# Changes to a nanobody designed against NifX

The target was the nitrogenase iron-molybdenum cofactor biosynthesis protein NifX from Methanothermobacter: MMVIHVIRIAVASDDGRYVNRHFADADAFIVFERIDNEIKFSEIRKLDGGKIEKHDDRWRRVLDLIDDCEIVICRRIGEKPLEEAKRRGVIVFESDDGIAAAILKSLTELNISCRV

The starting binder was a 123-residue nanobody (VHH): EVQLLESGGGEVQPGGSLRLSCAASGFTFSDYDMSWYRQAPGKQREWVSTIFDNGITFYAESVKGRFTISRDNAKNTLYLQMSSLRAEDTAVYYCAKIDDGYSVGRVDGNPYWGQGTLVTVKP

In silico complex, binder last:
């Protein structure tokens, strides 16, 4: 029997309805989990405490916030953060769709089944 | 000592409205994100809505368009305006303070809860 893998999907949104934030500018990510072919809300992660650190690129802090997510969906992402996301094994989708539609499109493009 | 006191619950007919309040003390209210959770009889406690300290709001899918979270920082009070109430909204509603480093939506990581106020939507 195979162990069912949980897939975590982070969505850049400030209204909980649409994918509407650029990767580096997002204040929060809504995390969903795909378990047993179903998509379920898990949590909202806030990019908070933006204190100055050794590296001051905001997109690096975003990647750290969602480092356990396999898929990230945002309105747009720049070249540098996209390259680092790929290096970490994170698959990034750009979208302006509703959150549910964007998640289903991302899973479909990866040939990952999901019940509606 | 952090204290959260919910009020405004009661019985209501389907389609009715209620406004819940949460009086907060023991911390600087304006610095923290605040949430509502609910627990129906025999069910796990579930997240309902959150308002960030900067005013951004989020809602569980089951309540979007029917509930409105708000806060009054001068009165240290969190509100939940509920409308178009349904039988499945029957639950004890809890106010929650979200500490730094905790995420919204998870029950197991939130350290501060109120006592709850019961909302009953008649069949």
């Amino acid at each position: 029997m195979m162990v069912i893998h949980v897939i975590r999907i982070a969505v850049a949104s400030d209204d909980g309805r649409y994918v509407n934030r650029h990767f580096a500018d997002a204040d929060a990510f809504i995390v969903f989990e795909r378990i047993d072919n179903e998509i379920k809300f898990s949590e909202i992660r806030k990019l908070d405490g933006g204190k100055i650190e050794k590296h001051d690129d905001r997109w690096r802090r975003v990647l750290d916030l969602i480092d356990d997510c396999e898929i990230v969906i945002c309105r747009r992402i720049g070249e540098k953060p996209l390259e680092e996301a790929k290096r970490r094994g994170v698959i990034v989708f750009e979208s302006d769709d509703g959150i549910a539609a964007a998640i289903l499109k991302s899973l479909t493009e990866l040939n990952i089944s999901c019940r509606v | 000592e952090v204290q959260l006191l919910e009020s405004g619950g009661g019985e209501v007919q389907p389609g009715g409205s209620l406004r819940l309040s949460c009086a907060a003390s023991g911390f600087t209210f304006s610095d923290y994100d605040m949430s509502w959770y609910r627990q129906a009889p025999g069910k796990q406690r579930e997240w309902v809505s959150t308002i960030f300290d900067n005013g951004i709001t989020f809602y569980a899918e089951s309540v979007k368009g029917r509930f409105t979270i708000s806060r009054d920082n001068a009165k240290n009070t969190l509100y939940l305006q509920m409308s178009s109430l349904r039988a499945e909204d029957t639950a004890v509603y809890y106010c929650a303070k979200i500490d730094d480093g905790y995420s919204v939506g998870r029950v197991d990581g939130n350290p501060y809860w109120g006592q709850g106020t019961l909302v009953t939507v008649k069949p």

The site lay mainly on NifX strands, at Ala28, Ile30 and Phe41 to Lys46, with loop residues Ser13 to Arg17 and Asp27 alongside. Numbering is sequential along each chain and follows no antibody scheme. All structures and binding outcomes were computed, and none was tested experimentally.

At the start, binder Asp33 and Asp53 formed salt bridges with target Lys46, while binder Trp47, Phe52 and Phe58 covered the nonpolar parts of the site. Binder Lys64 hydrogen-bonded to the backbone of target Gly16, and CDR3 ran alongside target Glu43 and Ile44. Each candidate was made from the best design so far, the incumbent, and compared with it.

## F58V

Relative to the incumbent, F58V was predicted to bind far worse. In CDR2, Phe58 had rested against target Asp14, Gly16, Ile30 and Ile44, spanning loop and strands. With valine, the binder could not be placed reliably. The small branched side chain probably could not cover the surface that the ring had occupied. Phe58 stayed.

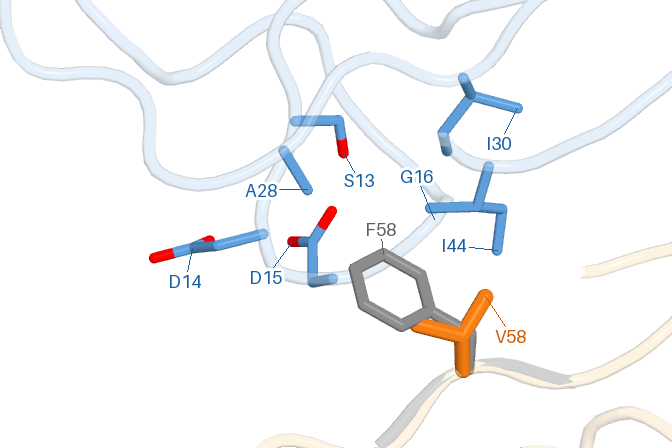
F58V laid onto the earlier pose, with the old side chain gray, the new one orange and target residues, including Asp14, Gly16, Ile30 and Ile44, blue. Each close-up shows one of several predicted models, with close polar atoms joined by dashes; some don't hold up in repeat predictions, and the text doesn't count them.

## T57A

T57A weakened predicted affinity for the target and was dropped. Thr57 in CDR2 had only grazed target Asp14, and alanine made no lasting contact. So small a difference hardly explained the result, although threonine may have helped hold the local backbone in an extended shape.

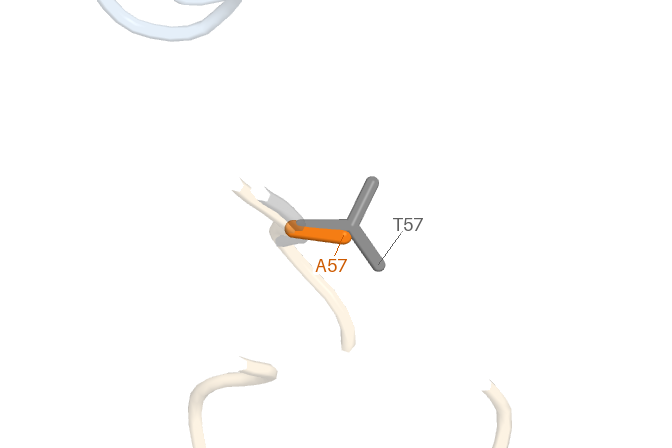
T57A, with no target residue close enough to be drawn.

## G101T

The G101T candidate was classed as affinity-reducing in the prediction. Neither glycine nor threonine at this CDR3 position held a steady contact with NifX. The neighbouring binder residue, Tyr102, gained a backbone hydrogen bond with target Lys46, so the contacts did not account for the decline. The incumbent kept Gly101.

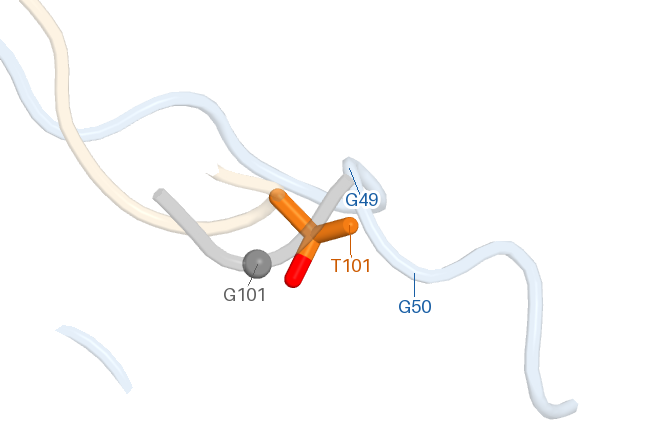
G101T with target Gly49 and Gly50.

## V104K and R106N

Together, V104K and R106N greatly weakened the modelled association relative to the incumbent. In CDR3, Val104 had lain against target Ile44 and shared a backbone hydrogen bond with it, while Arg106 had touched target Glu43. The candidate had no dependable binding pose and was discarded. A charge beside nonpolar Ile44 could have been costly, as could the loss of a positive side chain beside Glu43, but the two changes were not separated.

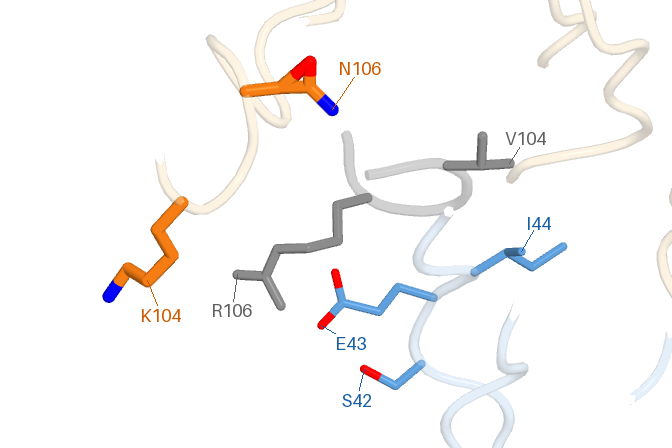
V104K and R106N laid onto the earlier pose, with target Ser42, Glu43 and Ile44.

## S103A and V104I

For the binder in complex with NifX, S103A with V104I was predicted to enhance affinity. Ala103 gave up the serine's hydrogen bond to target Glu43 but still touched that residue. Ile104 kept both the backbone hydrogen bond and the packing with target Ile44. Its extra carbon may have filled this nonpolar spot more fully, though the comparison could not assign the gain to either change. The candidate became the incumbent.

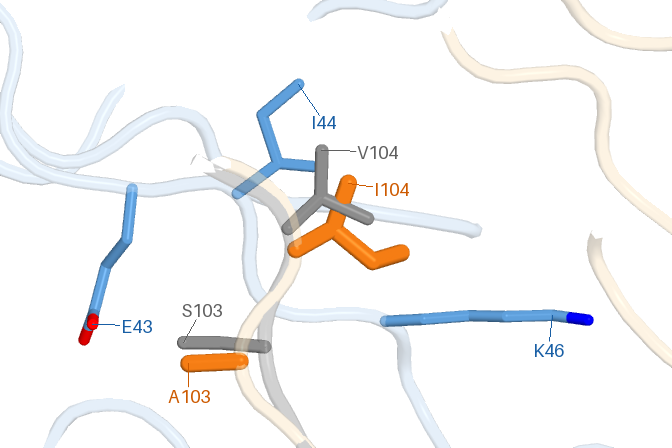
S103A and V104I with target Glu43, Ile44 and Lys46.

## D53L

Compared with the new incumbent, D53L was expected to bind much less well. Asp53 in CDR2 had supplied one of the salt bridges to target Lys46, and no trustworthy pose emerged with leucine. Leucine has a similar branching shape but no charge, which suggested that pairing with the lysine was what mattered. Asp53 was retained.

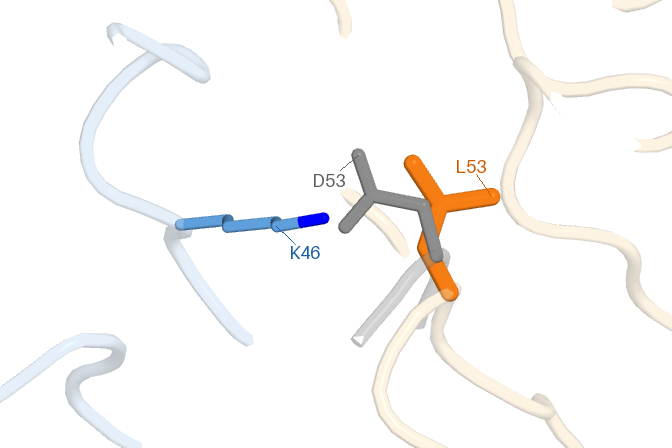
D53L with target Lys46.

## I56E

I56E sharply lowered computed affinity for the target. Ile56 in CDR2 had sat against target Asp14 and Asp27, whereas the glutamate candidate could not be positioned with confidence. Placing another carboxylate beside those acidic residues probably caused repulsion. The change was not kept.

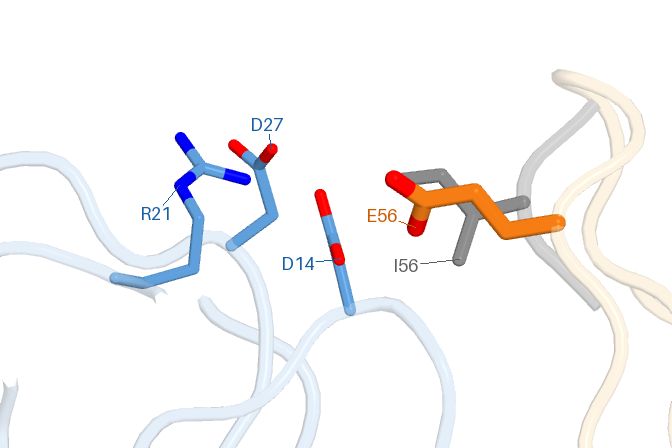
I56E with target Asp14, Arg21 and Asp27.

## I56N

The prediction classed I56N as roughly affinity-neutral. Asparagine only brushed target Asp14 and lacked the isoleucine's contact with target Asp27, while binder Phe58 lost its contact with target Ser13. In this background, a neutral polar residue seemed tolerable where a negative one had not been. With no clear gain, the incumbent kept Ile56.

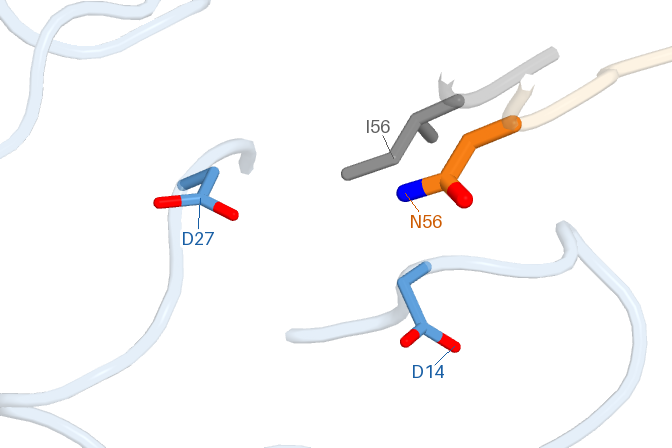
I56N with target Asp14 and Asp27.

## D33W

Relative to the incumbent, D33W severely weakened the predicted association. Asp33 in CDR1 had lain against target Lys46 and formed a salt bridge with it. Tryptophan left the binding pose unresolved, and the candidate was set aside. It removed the charge and added a bulky ring, either of which could have disturbed the fit around the lysine.

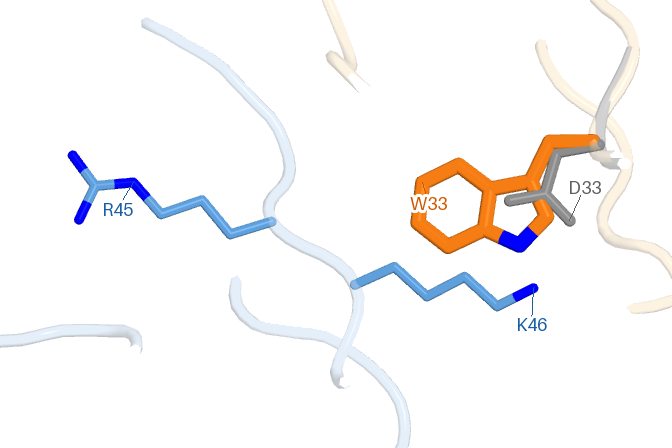
D33W laid onto the earlier pose, with target Arg45 and Lys46.

## G101T alongside Ala103 and Ile104

In the modelled complex, G101T was affinity-enhancing on this incumbent. Where Gly101 had made no stable contact, Thr101 packed against target Lys46 and formed a backbone-to-backbone hydrogen bond with it. Binder Tyr102 also reached Leu65 in a target helix. Contacts were lost between binder Phe58 and target Ser13, and between binder Ala103 and target Glu43.

The same change had been unfavourable in the starting design. The intervening changes at 103 and 104 may have positioned CDR3 so that threonine could extend its pairing with the target strand. Thr101 was carried forward.

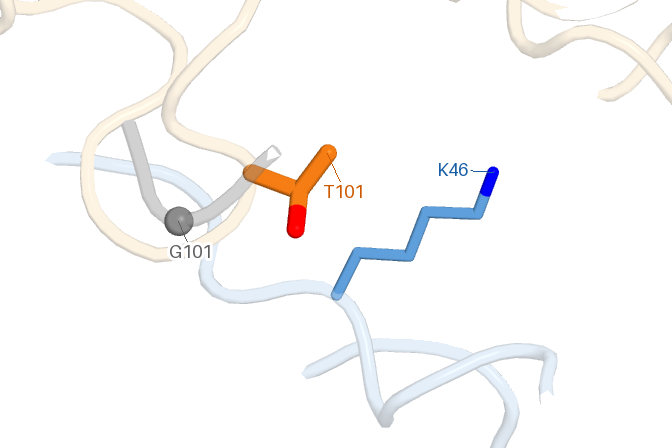
G101T with target Lys46, the old binder laid onto the new pose.

## I56N alongside Thr101

Against the incumbent carrying Thr101, I56N was predicted to bind far worse. As before, packing on target Asp14 and Asp27 dwindled to a slight touch on Asp14. This time, binder Thr101 also lost both its hydrogen bond and its packing with target Lys46. The cost of asparagine therefore seemed to depend on the background, perhaps because Ile56 supported the pose that the new CDR3 contacts needed. Ile56 stayed.

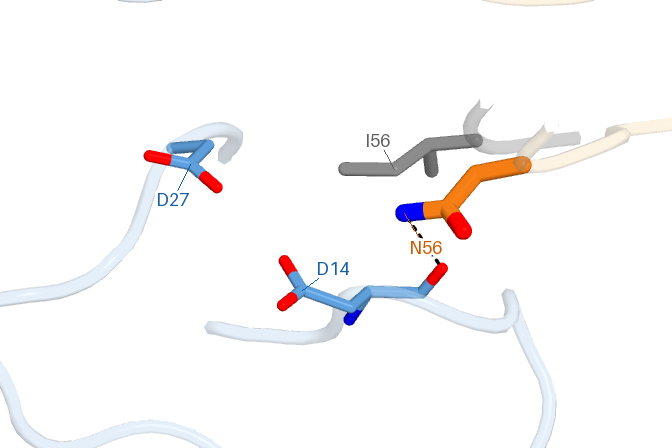
I56N beside target Asp14 and Asp27.

## T101G and I104V

Reverting two positions with T101G and I104V greatly reduced predicted affinity. Val104 preserved the backbone bond and packing with target Ile44, but Gly101 lost the threonine's hold on target Lys46. Binder Tyr102 also left target Leu65, while binder Ala103 regained contact with target Glu43. The lost contacts offered a plausible explanation, although the smaller side chain at 104 could also have contributed. Neither reversion was adopted.

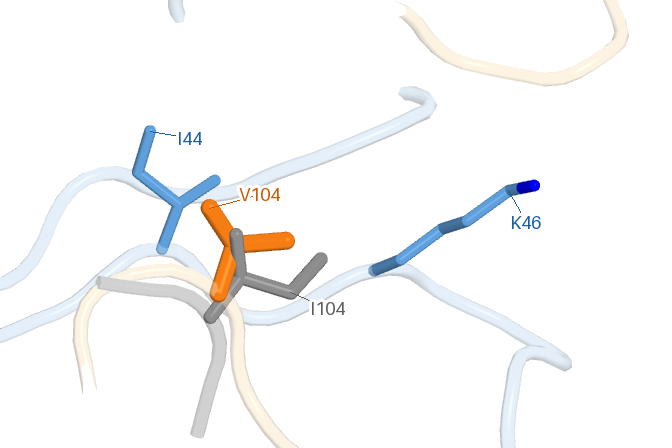
The I104V change with target Ile44 and Lys46.

## Y102R

Y102R was classed as affinity-enhancing by the computation. Arginine maintained the contact that tyrosine had made from CDR3 to target Leu65, and binder Phe52 gained a contact with target Ile44. The long aliphatic part of arginine can lie against a leucine much as a ring can. Its charge may also have suited nearby target Asp48 and Asp64, although no salt bridge to either was seen. This candidate became the incumbent.

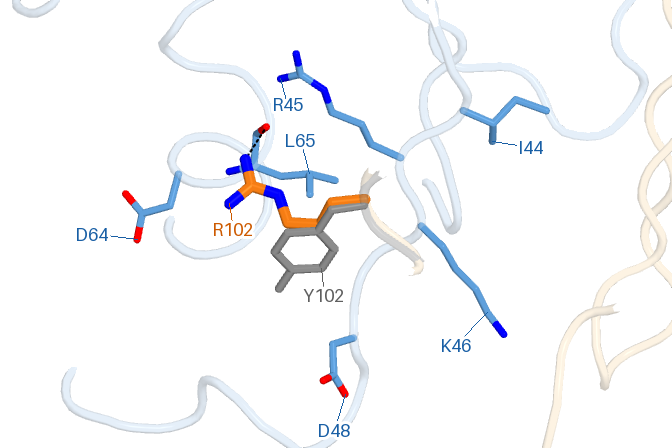
Y102R with target residues including Lys46, Asp48, Asp64 and Leu65.

## D33Q

D33Q left the modelled association much weaker than the incumbent's. The aspartate had packed against and charge-paired with target Lys46, and glutamine gave no reliable pose. Glutamine is polar and far smaller than tryptophan, yet both were strongly disfavoured, pointing to the missing negative charge as a likely common cause. Asp33 was kept.

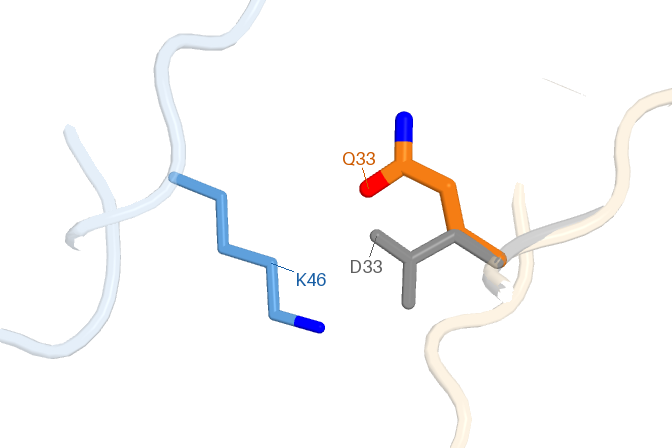
D33Q laid onto the earlier pose, with target Lys46.

## A103S

For the binder in complex with NifX, A103S was predicted to be about affinity-neutral. Alanine and serine both only skimmed target Glu43 and Ile44, and serine did not recover its original hydrogen bond. Binder Phe52 lost its contact with target Ile44 at no evident cost. Either small residue appeared acceptable at 103 in this background, and alanine remained.

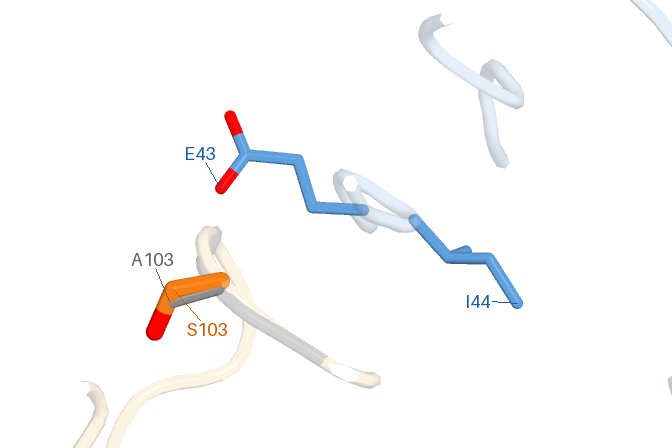
A103S with target Glu43 and Ile44.

## F52Y

Relative to the incumbent, F52Y was expected to bind far more weakly. Phe52 in CDR2 had nestled against target Ala28, Ile44 and Lys46, but the tyrosine candidate had no convincing pose. Tyrosine adds only a hydroxyl, so this largely nonpolar spot probably lacked either room or a hydrogen-bonding partner for it. The change was dropped.

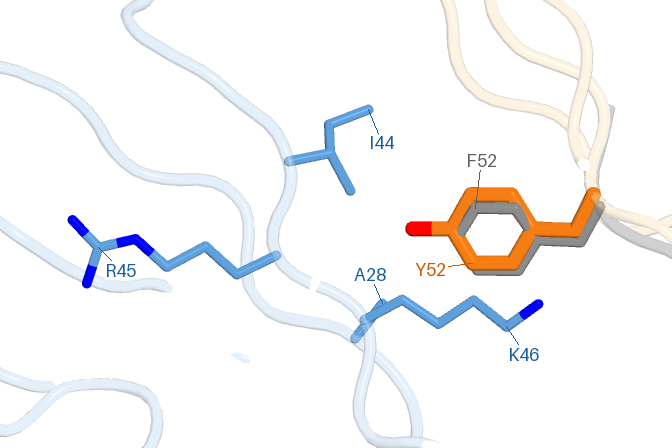
F52Y with target Ala28, Ile44, Arg45 and Lys46.

## I104L

I104L caused a large fall in predicted affinity and was not adopted. Leucine retained both the backbone hydrogen bond and the packing with target Ile44, so the contacts alone did not explain it. Isoleucine branches at the beta carbon and favours an extended backbone, which may have suited this stretch of CDR3 better.

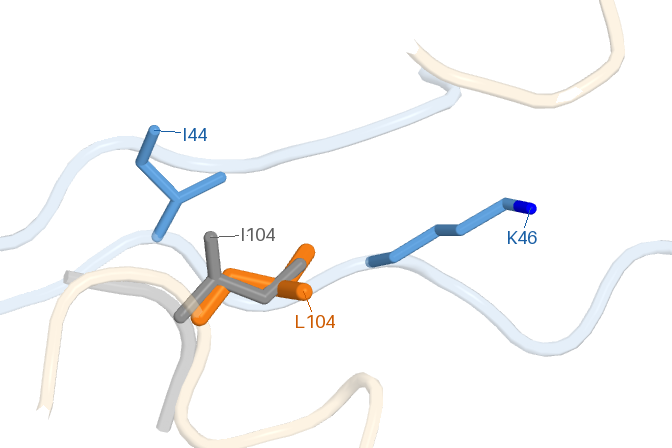
I104L with target Ile44 and Lys46.

## F52D and G105S

The candidate combining F52D and G105S was classed as strongly affinity-reducing in the prediction. Phe52 had covered target Ala28, Ile44 and Lys46, while Gly105 in CDR3 had made only glancing contact with target Phe41 and Ser42. No dependable complex was obtained. Aspartate probably fitted the ring's nonpolar surroundings poorly, and serine may have crowded the loop, but their effects could not be told apart. The incumbent stood.

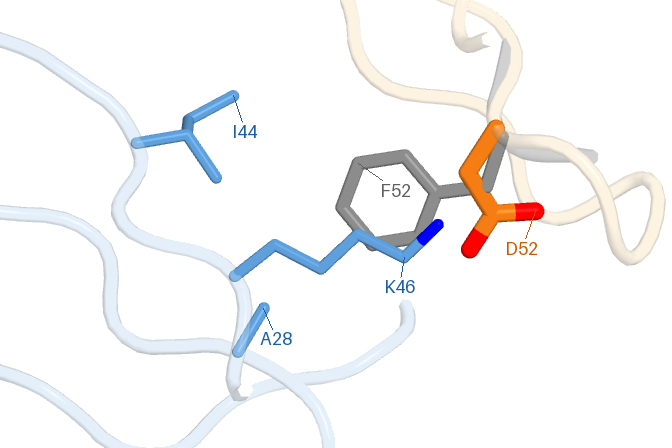
F52D laid onto the earlier pose, with target Ala28, Ile44 and Lys46.

## F52R

Compared with the incumbent, F52R greatly weakened the computed association. The ring's packing on target Ala28, Ile44 and Lys46 gave way to an uncertain pose. Arginine would have brought a positive charge next to the lysine and, like tyrosine and aspartate, a polar group into a spot that seemed to prefer a nonpolar one. Phe52 was retained.

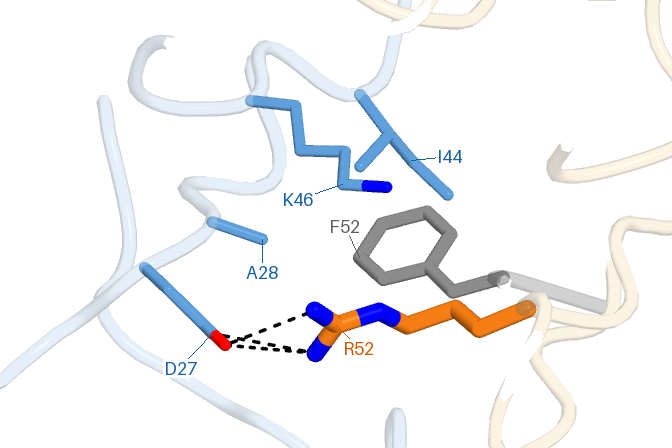
F52R with target Asp27, Ala28, Ile44 and Lys46.

## G101T, Y102R, S103A and V104I combined

The best design overall was the last incumbent: EVQLLESGGGEVQPGGSLRLSCAASGFTFSDYDMSWYRQAPGKQREWVSTIFDNGITFYAESVKGRFTISRDNAKNTLYLQMSSLRAEDTAVYYCAKIDDTRAIGRVDGNPYWGQGTLVTVKP

It was predicted to bind far better than the starting nanobody, and its interface was modelled with confidence. All four changes lay in CDR3. In this complex, binder Arg106 also formed a salt bridge with target Glu43.

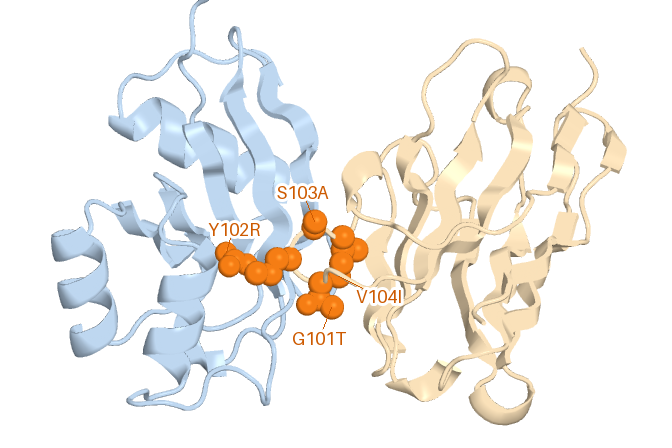
The whole final complex, with NifX pale blue, the binder pale orange and the side chains changed by G101T, Y102R, S103A and V104I as orange spheres.

## What the predictions favoured against NifX

The predictions favoured a binder that surrounded target Lys46 and Ile44. Binder Asp33 and Asp53 supplied negative charges for the lysine, while Phe52 and Phe58 supplied nonpolar rings for the adjoining strand surface. Isoleucine was the most dependable residue tried at binder position 56. Framework Trp47 and Lys64 also made contacts but were never varied.

In CDR3, the preference was for backbone pairing with the target strand through beta-branched Thr101 and Ile104, with Arg102 against target Leu65, a small residue at 103 and Arg106 beside target Glu43. These positions appeared to be interdependent, since Thr101 helped only after 103 and 104 had changed.

The predictions argued against removing either binder aspartate, shrinking Phe58, trimming Thr57 to alanine or putting leucine at 104. They also disfavoured a negative charge at 56, asparagine there once Thr101 was in place, and added polarity at 52, even a single hydroxyl.